Interviewer: The target is transcription factor Pcc1 from Methanomicrobiales, with this sequence: MSSETSDVHEAVFRFMPDEPRLIYAAVLPELEDIGRSSASLSLDEDGCLTLSITGEDVPALRAALNTYLRLVMIAEEMQEVILP

The starting nanobody, numbered sequentially along its chain, is: DVQLVESGGGLVNPGGSLRLSCAASGRTISDDNMGWFRQAPGKEREFVVAIRRRGTTYDAVSLEGRFTISRDNAKNTVYLQINSLRPEDTAVYYCASADGDDLVAILFGDDIDYWGQGTLVTVSS

Predicted complex (target, then binder):
């Protein structure tokens, strides 16, 4: 029964912000292995970012997603301050 | 009371396109994270797309970019554009809203504040 709940300890999302190279450059250096989770960010030729996170369990995955998505949010806010 | 009402579902041919609408009442959704989920018969509900209150969109990689969310704050409505429809896209599509500070909720489909009743999309095979 418990194996029916998302037993994938991995989340993979694609997103297309307005300035993907700026987001990539701002977020990539902040990605590190954090104990129970790991994360990667890739940028393709079409300007799409893919965020992939693995975690030991669902709560760890959720916590890691909150951390890394907050970095994306901050990076977007910074580009709005710089760009008119 | 808050309501999300989906519309636009129906029968379509493979390769076709369809646009779903989700009209909200009882609350202004401009500060919410909004999303679309779907549930095919006999399967678990799955994430399709989401849009943050600030406009960045997220989609499931497996859907190959065929699904696009947009929001019209003046109409208090979100849309789902579905292109290149396939028989496996047959499902009931649900609109969802979550707290604008909780992006994870709208991505996992957990702790969703409001769900719509769903609209059926059937893709003929």
């Amino acid at each position: 029964m418990s194996s029916e709940t998302s037993d994938v300890h991995e989340a993979v999302f694609r997103f297309m912000p307005d300035e993907p190279r700026l987001i990539y450059a701002a977020v990539l250096p902040e990605l590190e292995d954090i104990g129970r989770s790991s994360a990667s960010l890739s940028l393709d030729e079409d300007g799409c970012l893919t965020l992939s996170i693995t975690g030991e369990d669902v709560p760890a995955l959720r916590a890691a997603l909150n951390t890394y998505l907050r970095l994306v949010m901050i990076a977007e806010e910074m580009q709005e301050v710089i760009l008119p | 009371d808050v309501q999300l009402v989906e519309s636009g579902g129906g029968l379509v041919n493979p390769g076709g396109s369809l646009r779903l609408s989700c009209a909200a009442s009882g609350r202004t959704i401009s500060d919410d994270n909004m999303g679309w989920f779907r549930q095919a018969p006999g399967k678990e509900r799955e994430f399709v797309v989401a849009i943050r209150r600030r406009g960045t969109t997220y989609d499931a990689v497996s859907l190959e970019g065929r699904f696009t969310i947009s929001r019209d704050n003046a109409k208090n409505t979100v849309y789902l554009q579905i292109n290149s429809l396939r028989p496996e896209d047959t499902a009931v599509y649900y609109c969802a809203s979550a707290d604008g500070d909780d992006l994870v909720a709208i991505l996992f489909g957990d702790d969703i504040d409001y769900w719509g009743q769903g609209t059926l999309v059937t893709v003929s095979s």

Designer: All structures here are computer models, and every effect on binding is predicted from them rather than measured.

Interviewer: What does the first step, Thr57Pro in CDR2, do?

Designer: Predicted binding is improved, so Pro57 enters the baseline. Both residues only graze target Arg14, Phe15 and Met16, so contacts don't explain the gain. Proline may steady the loop.

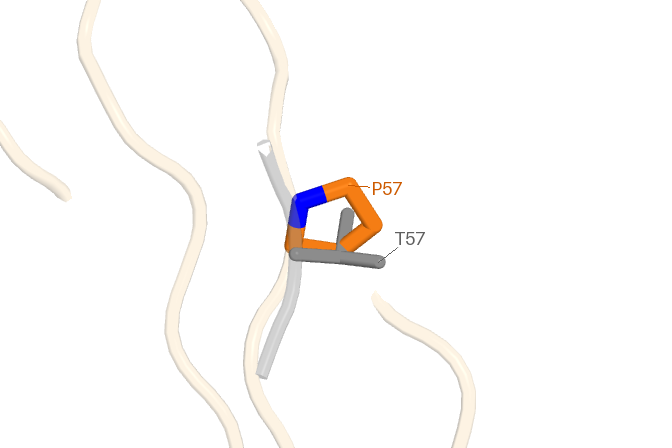
Thr57Pro, with no target residue near enough to draw; close-ups show old side chains in gray, new ones in orange and target residues in blue. Here and below, any dashes link polar atoms that lie close in one sampled model; the text follows the consensus of the predictions, so the two can differ.

Interviewer: And Thr56Trp, next door?

Designer: That reduces predicted binding. Tryptophan keeps threonine's contact with target Phe15 and a hydrogen bond to Glu76, adding Met16, Pro17 and Val72. But binder Tyr58 loses target Leu69, and binder Asp111 its salt bridge to Arg62. The bulk may shift the nanobody's fit.

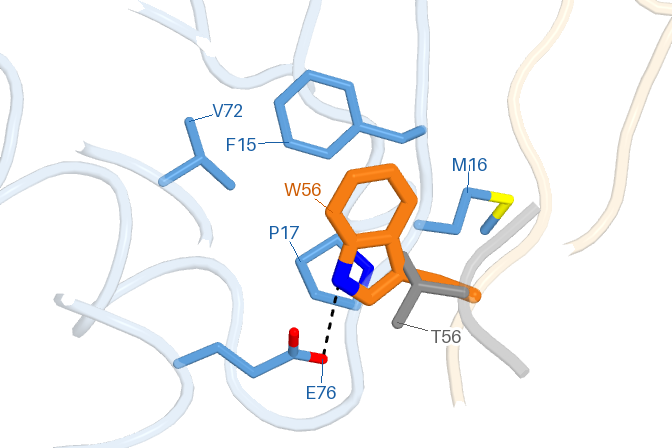
Thr56Trp beside target Phe15, Pro17 and Glu76.

Interviewer: What about Tyr58Trp in CDR2 with Leu107Ile in CDR3?

Designer: Predicted binding is reduced, and the pair is dropped. Tyr58 rests on target Phe15 and Leu69, and Leu107 on Phe13 and Leu69. The variant cannot be placed reliably, so its contacts are unknown.

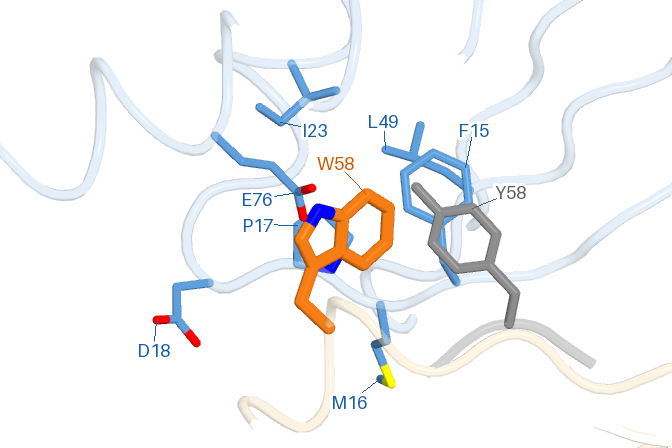
Tyr58Trp, overlaid on the earlier pose, near target Phe15 and Met16.

Interviewer: Suppose Tyr58Trp comes with Phe108Ser in CDR3.

Designer: Predicted binding is greatly improved, and both are kept. The larger ring reaches target Phe13, Leu51 and Val72 as well as Phe15 and Leu69, spanning hydrophobic residues of strand and helix. Ser108 gives up phenylalanine's packing against target Leu61, Arg62 and Leu65. Trp58 plausibly drives the gain, though it is not isolated.

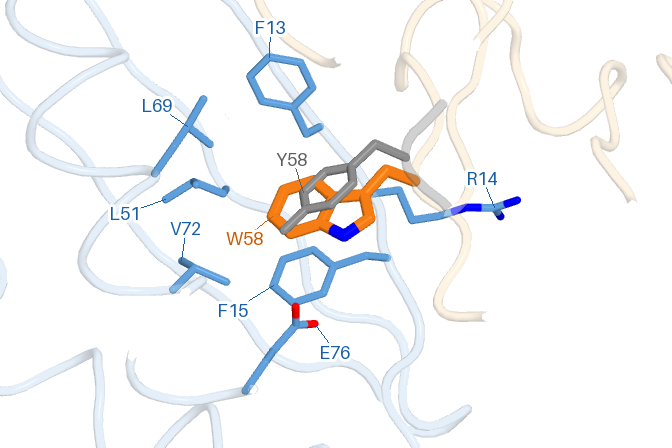
Tyr58Trp among target Phe13, Phe15, Leu69 and Val72.

Interviewer: How do Arg52Ser and Arg54Gly in CDR2 fare?

Designer: They leave predicted binding essentially unchanged, so the baseline stays. Salt bridges to target Glu76 and Glu80 disappear, while binder Thr56 settles against Phe15 and Pro17, and Pro57 gains a backbone hydrogen bond to Met16. Those gains may offset the losses.

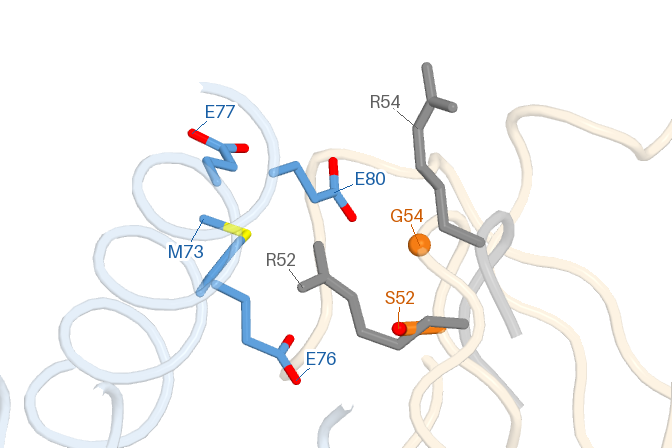
Arg52Ser and Arg54Gly near target Glu76 and Glu80.

Interviewer: Next, Thr56Val with Leu103Tyr and Ser108Lys in CDR3?

Designer: Predicted binding is sharply reduced, with no dependable model of the complex. In the baseline, Leu103 lies against target Met73, while Thr56 and Ser108 make only glancing contacts. No single substitution can be blamed.

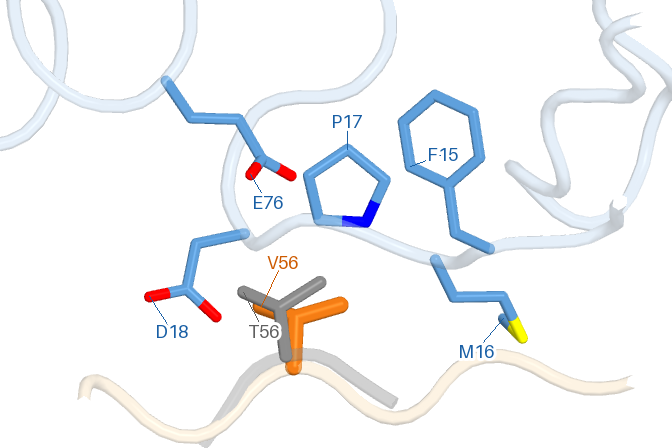
Thr56Val, overlaid on the earlier pose, near target Phe15, Pro17 and Glu76.

Interviewer: And Arg52Thr and Arg53Ser in CDR2, with Ala105Ser in CDR3?

Designer: All three join the baseline, because predicted binding is improved. None of the new residues holds a steady contact, and Arg52's bridge to target Glu76 goes. Binder Thr56, however, now hydrogen-bonds to Glu76 and nestles against Phe15 and Pro17, so the benefit may be indirect.

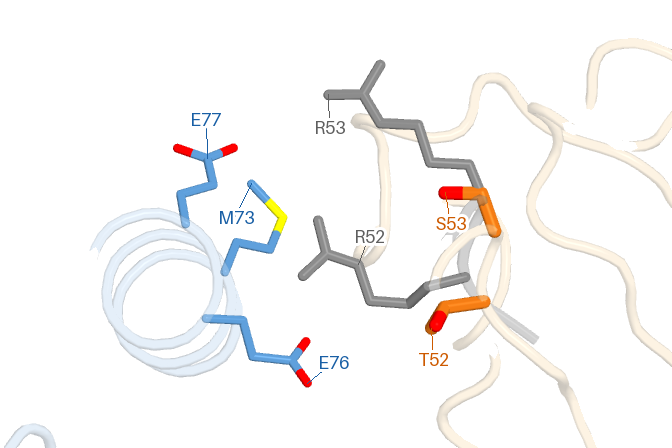
Arg52Thr and Arg53Ser near target Met73, Glu76 and Glu77.

Interviewer: What happens with Thr56Leu and Leu107Val?

Designer: Predicted binding is greatly reduced. Leu56 adds contact with target Met16 but has no hydroxyl to offer Glu76, and binder Pro57 loses its hold on Met16. The shorter Val107 keeps target Phe13 but misses Leu69, perhaps leaving a hydrophobic gap.

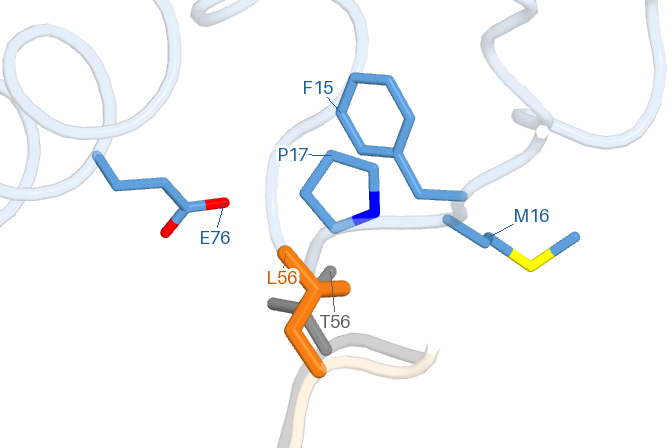
Thr56Leu beside target Phe15, Met16, Pro17 and Glu76.

Interviewer: How about Leu103Tyr with Val104Asn, both in CDR3?

Designer: Predicted binding is about the same, and neither is kept. Tyr103 retains target Met73 and trades Leu69 for a hydrogen bond to Glu76. Asn104 stays against Leu69 and hydrogen-bonds to Asn66, which valine simply touches. The polar gains may only repay lost packing.

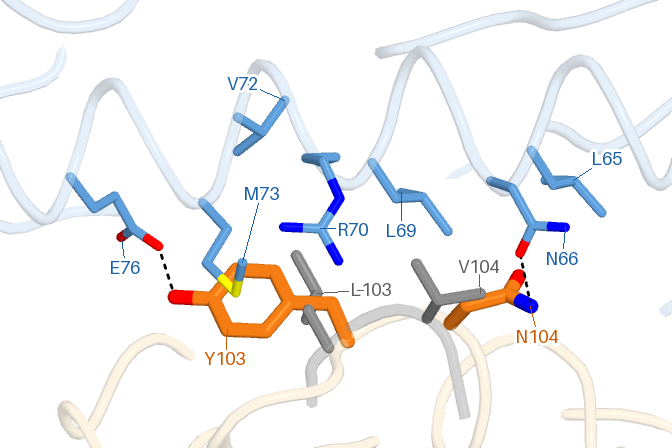
Leu103Tyr and Val104Asn near target Asn66, Leu69, Met73 and Glu76.

Interviewer: And Leu103Ile with Val104Ser?

Designer: The baseline stands, with predicted binding effectively unchanged. Ile103 keeps target Leu69 but loses Met73, while Ser104 gives up Leu69 and hydrogen-bonds to Asn66. Position 104 seems to tolerate small polar residues.

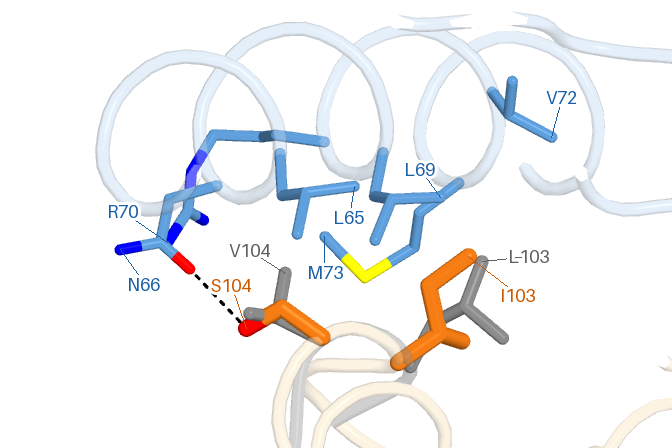
Leu103Ile and Val104Ser near target Asn66, Leu69 and Met73.

Interviewer: What comes of Thr56Val with Asp110Gln in CDR3?

Designer: There is no clear change in predicted binding, so neither is adopted. Valine, shaped like threonine, still meets target Phe15 and Pro17 without the Glu76 hydrogen bond. Gln110 loses the salt bridge to target Arg62. Neither polar link looks essential, and size may matter more at 56.

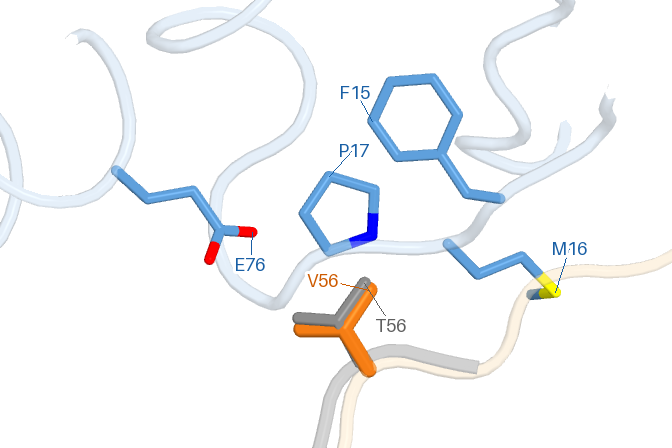
Thr56Val beside target Phe15, Pro17 and Glu76.

Interviewer: Consider Asp59Pro in CDR2 with Val104Phe.

Designer: Predicted binding is heavily reduced, and the variant's position is uncertain. Asp59 holds target Arg14 through a salt bridge and a backbone hydrogen bond, and proline lacks both the charge and a backbone NH. Phenylalanine might also crowd target Asn66 and Leu69, where Val104 sits. Either could be responsible.

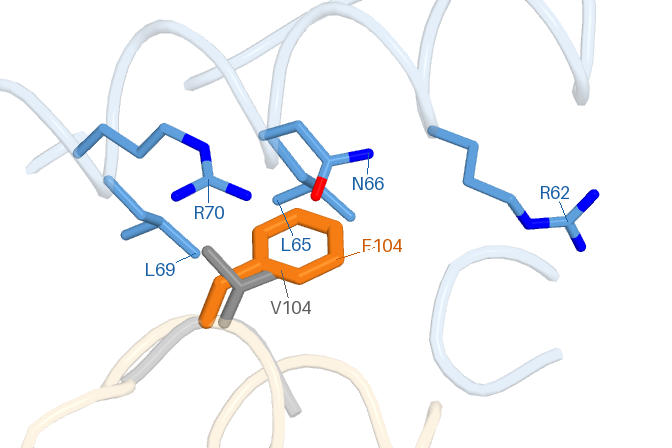
Val104Phe, overlaid on the earlier pose, near target Asn66 and Leu69.

Interviewer: What of Trp58Tyr with Val104Ile?

Designer: This pair greatly reduces predicted binding. Tyrosine keeps only target Phe15, losing Phe13, Leu69 and Val72, and binder Pro57 slips off Met16. Ile104 touches target Asn66 and Leu69 just as valine does, which points to the smaller ring at 58 as the likelier cause.

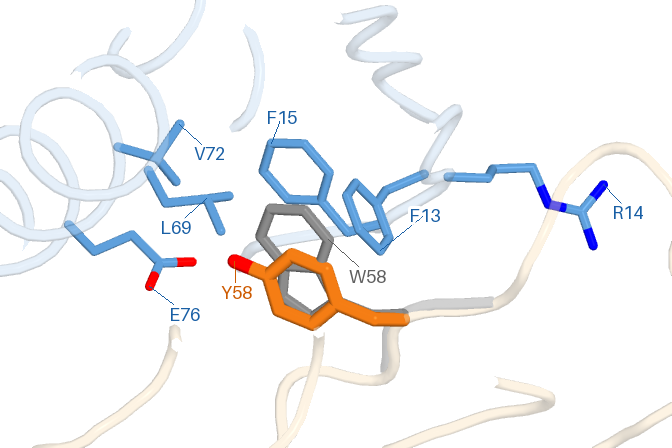
Trp58Tyr among target Phe13, Phe15, Leu69 and Val72.

Interviewer: And Asp59Glu with Asp101Asn and Leu107Lys in CDR3?

Designer: Predicted binding is much reduced. Glu59 preserves the links to target Arg14, and Asn101 gains a backbone hydrogen bond to Arg70, but binder Pro57 loses Met16. Lys107 still touches target Phe13 and Leu69, and placing a charge against that oily surface is probably costly, though the step doesn't isolate it.

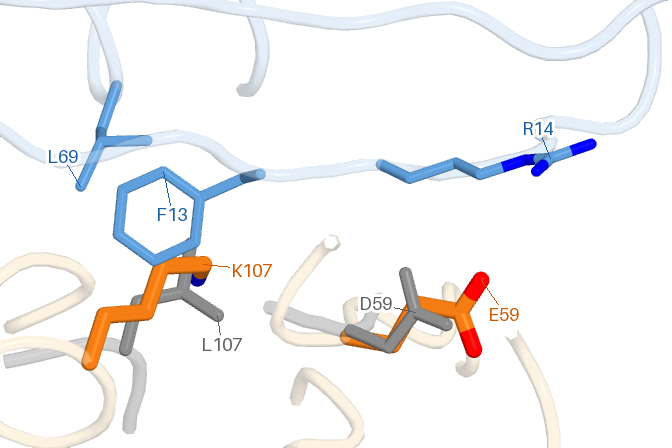
Asp59Glu and Leu107Lys beside target Phe13, Arg14 and Leu69.

Interviewer: What about Asn33Ala in CDR1 with Leu103Trp?

Designer: Predicted binding is improved, and both enter the baseline. Position 33 has no steady contact before or after. Trp103 adds target Val72 to Leu69 and Met73, plausibly covering more of the hydrophobic helix face. Binder Arg54 and Asp102 gain salt bridges to target Asp18 and Arg70, respectively. Binder Val104 shifts from Asn66 to Arg70, Thr56 loses its Glu76 bond, and Pro57 its packing with Met16.

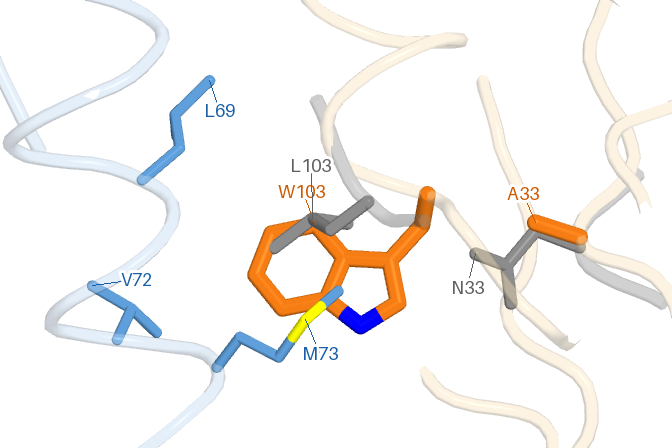
Leu103Trp and Asn33Ala, with target Leu69, Val72 and Met73.

Interviewer: And Pro57Leu with Asp102Asn in CDR3?

Designer: Predicted binding is virtually unchanged, so the baseline holds. Leu57, like proline, only skims target Arg14, Phe15 and Met16, so proline is apparently not required. Asn102 forfeits the bridge to target Arg70 at little evident cost.

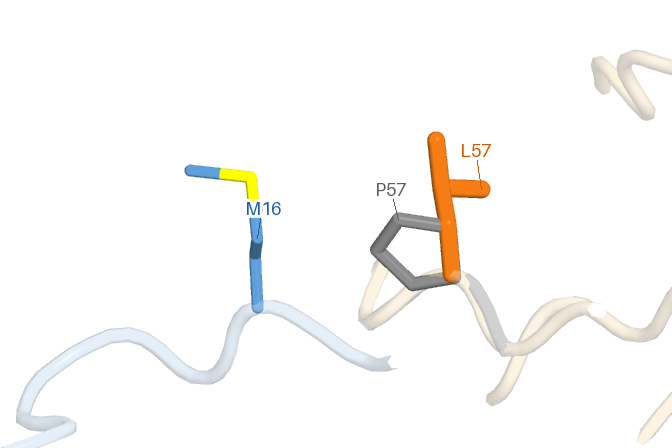
Pro57Leu near target Met16.

Interviewer: Which design comes out best overall?

Designer: The one carrying Asn33Ala, Arg52Thr, Arg53Ser, Thr57Pro, Tyr58Trp, Leu103Trp, Ala105Ser and Phe108Ser. Its modelled interface is confident, and predicted binding is greatly improved over the start.

Its sequence is: DVQLVESGGGLVNPGGSLRLSCAASGRTISDDAMGWFRQAPGKEREFVVAITSRGTPWDAVSLEGRFTISRDNAKNTVYLQINSLRPEDTAVYYCASADGDDWVSILSGDDIDYWGQGTLVTVSS

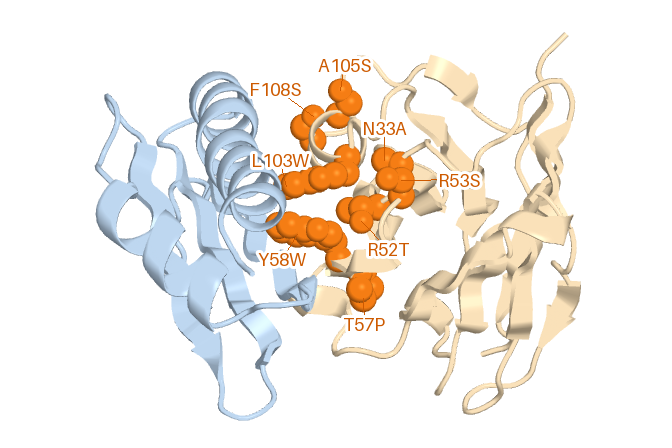
The final complex, with the target pale blue, the binder pale orange and side chains that differ from the start as orange spheres.

Interviewer: So what does this target want from a binder?

Designer: The predictions favor covering the hydrophobic surface formed by target Phe13 and Phe15 on a strand and Leu69, Val72 and Met73 on a helix. Tryptophans at binder positions 58 and 103 do this, supported by Leu107 and framework Phe47 and Val61. Backbone hydrogen bonds from binder Asp59 to target Arg14 and from Val61 to Val12 secure the strand.

They also favor compact side chains at binder positions 56 and 104. The salt bridges from binder Arg54, Asp102 and Asp110 appear more dispensable. Avoid a smaller ring at 58, bulk at 56, proline at 59 and replacing Leu107, remembering that most of these warnings come from combined substitutions.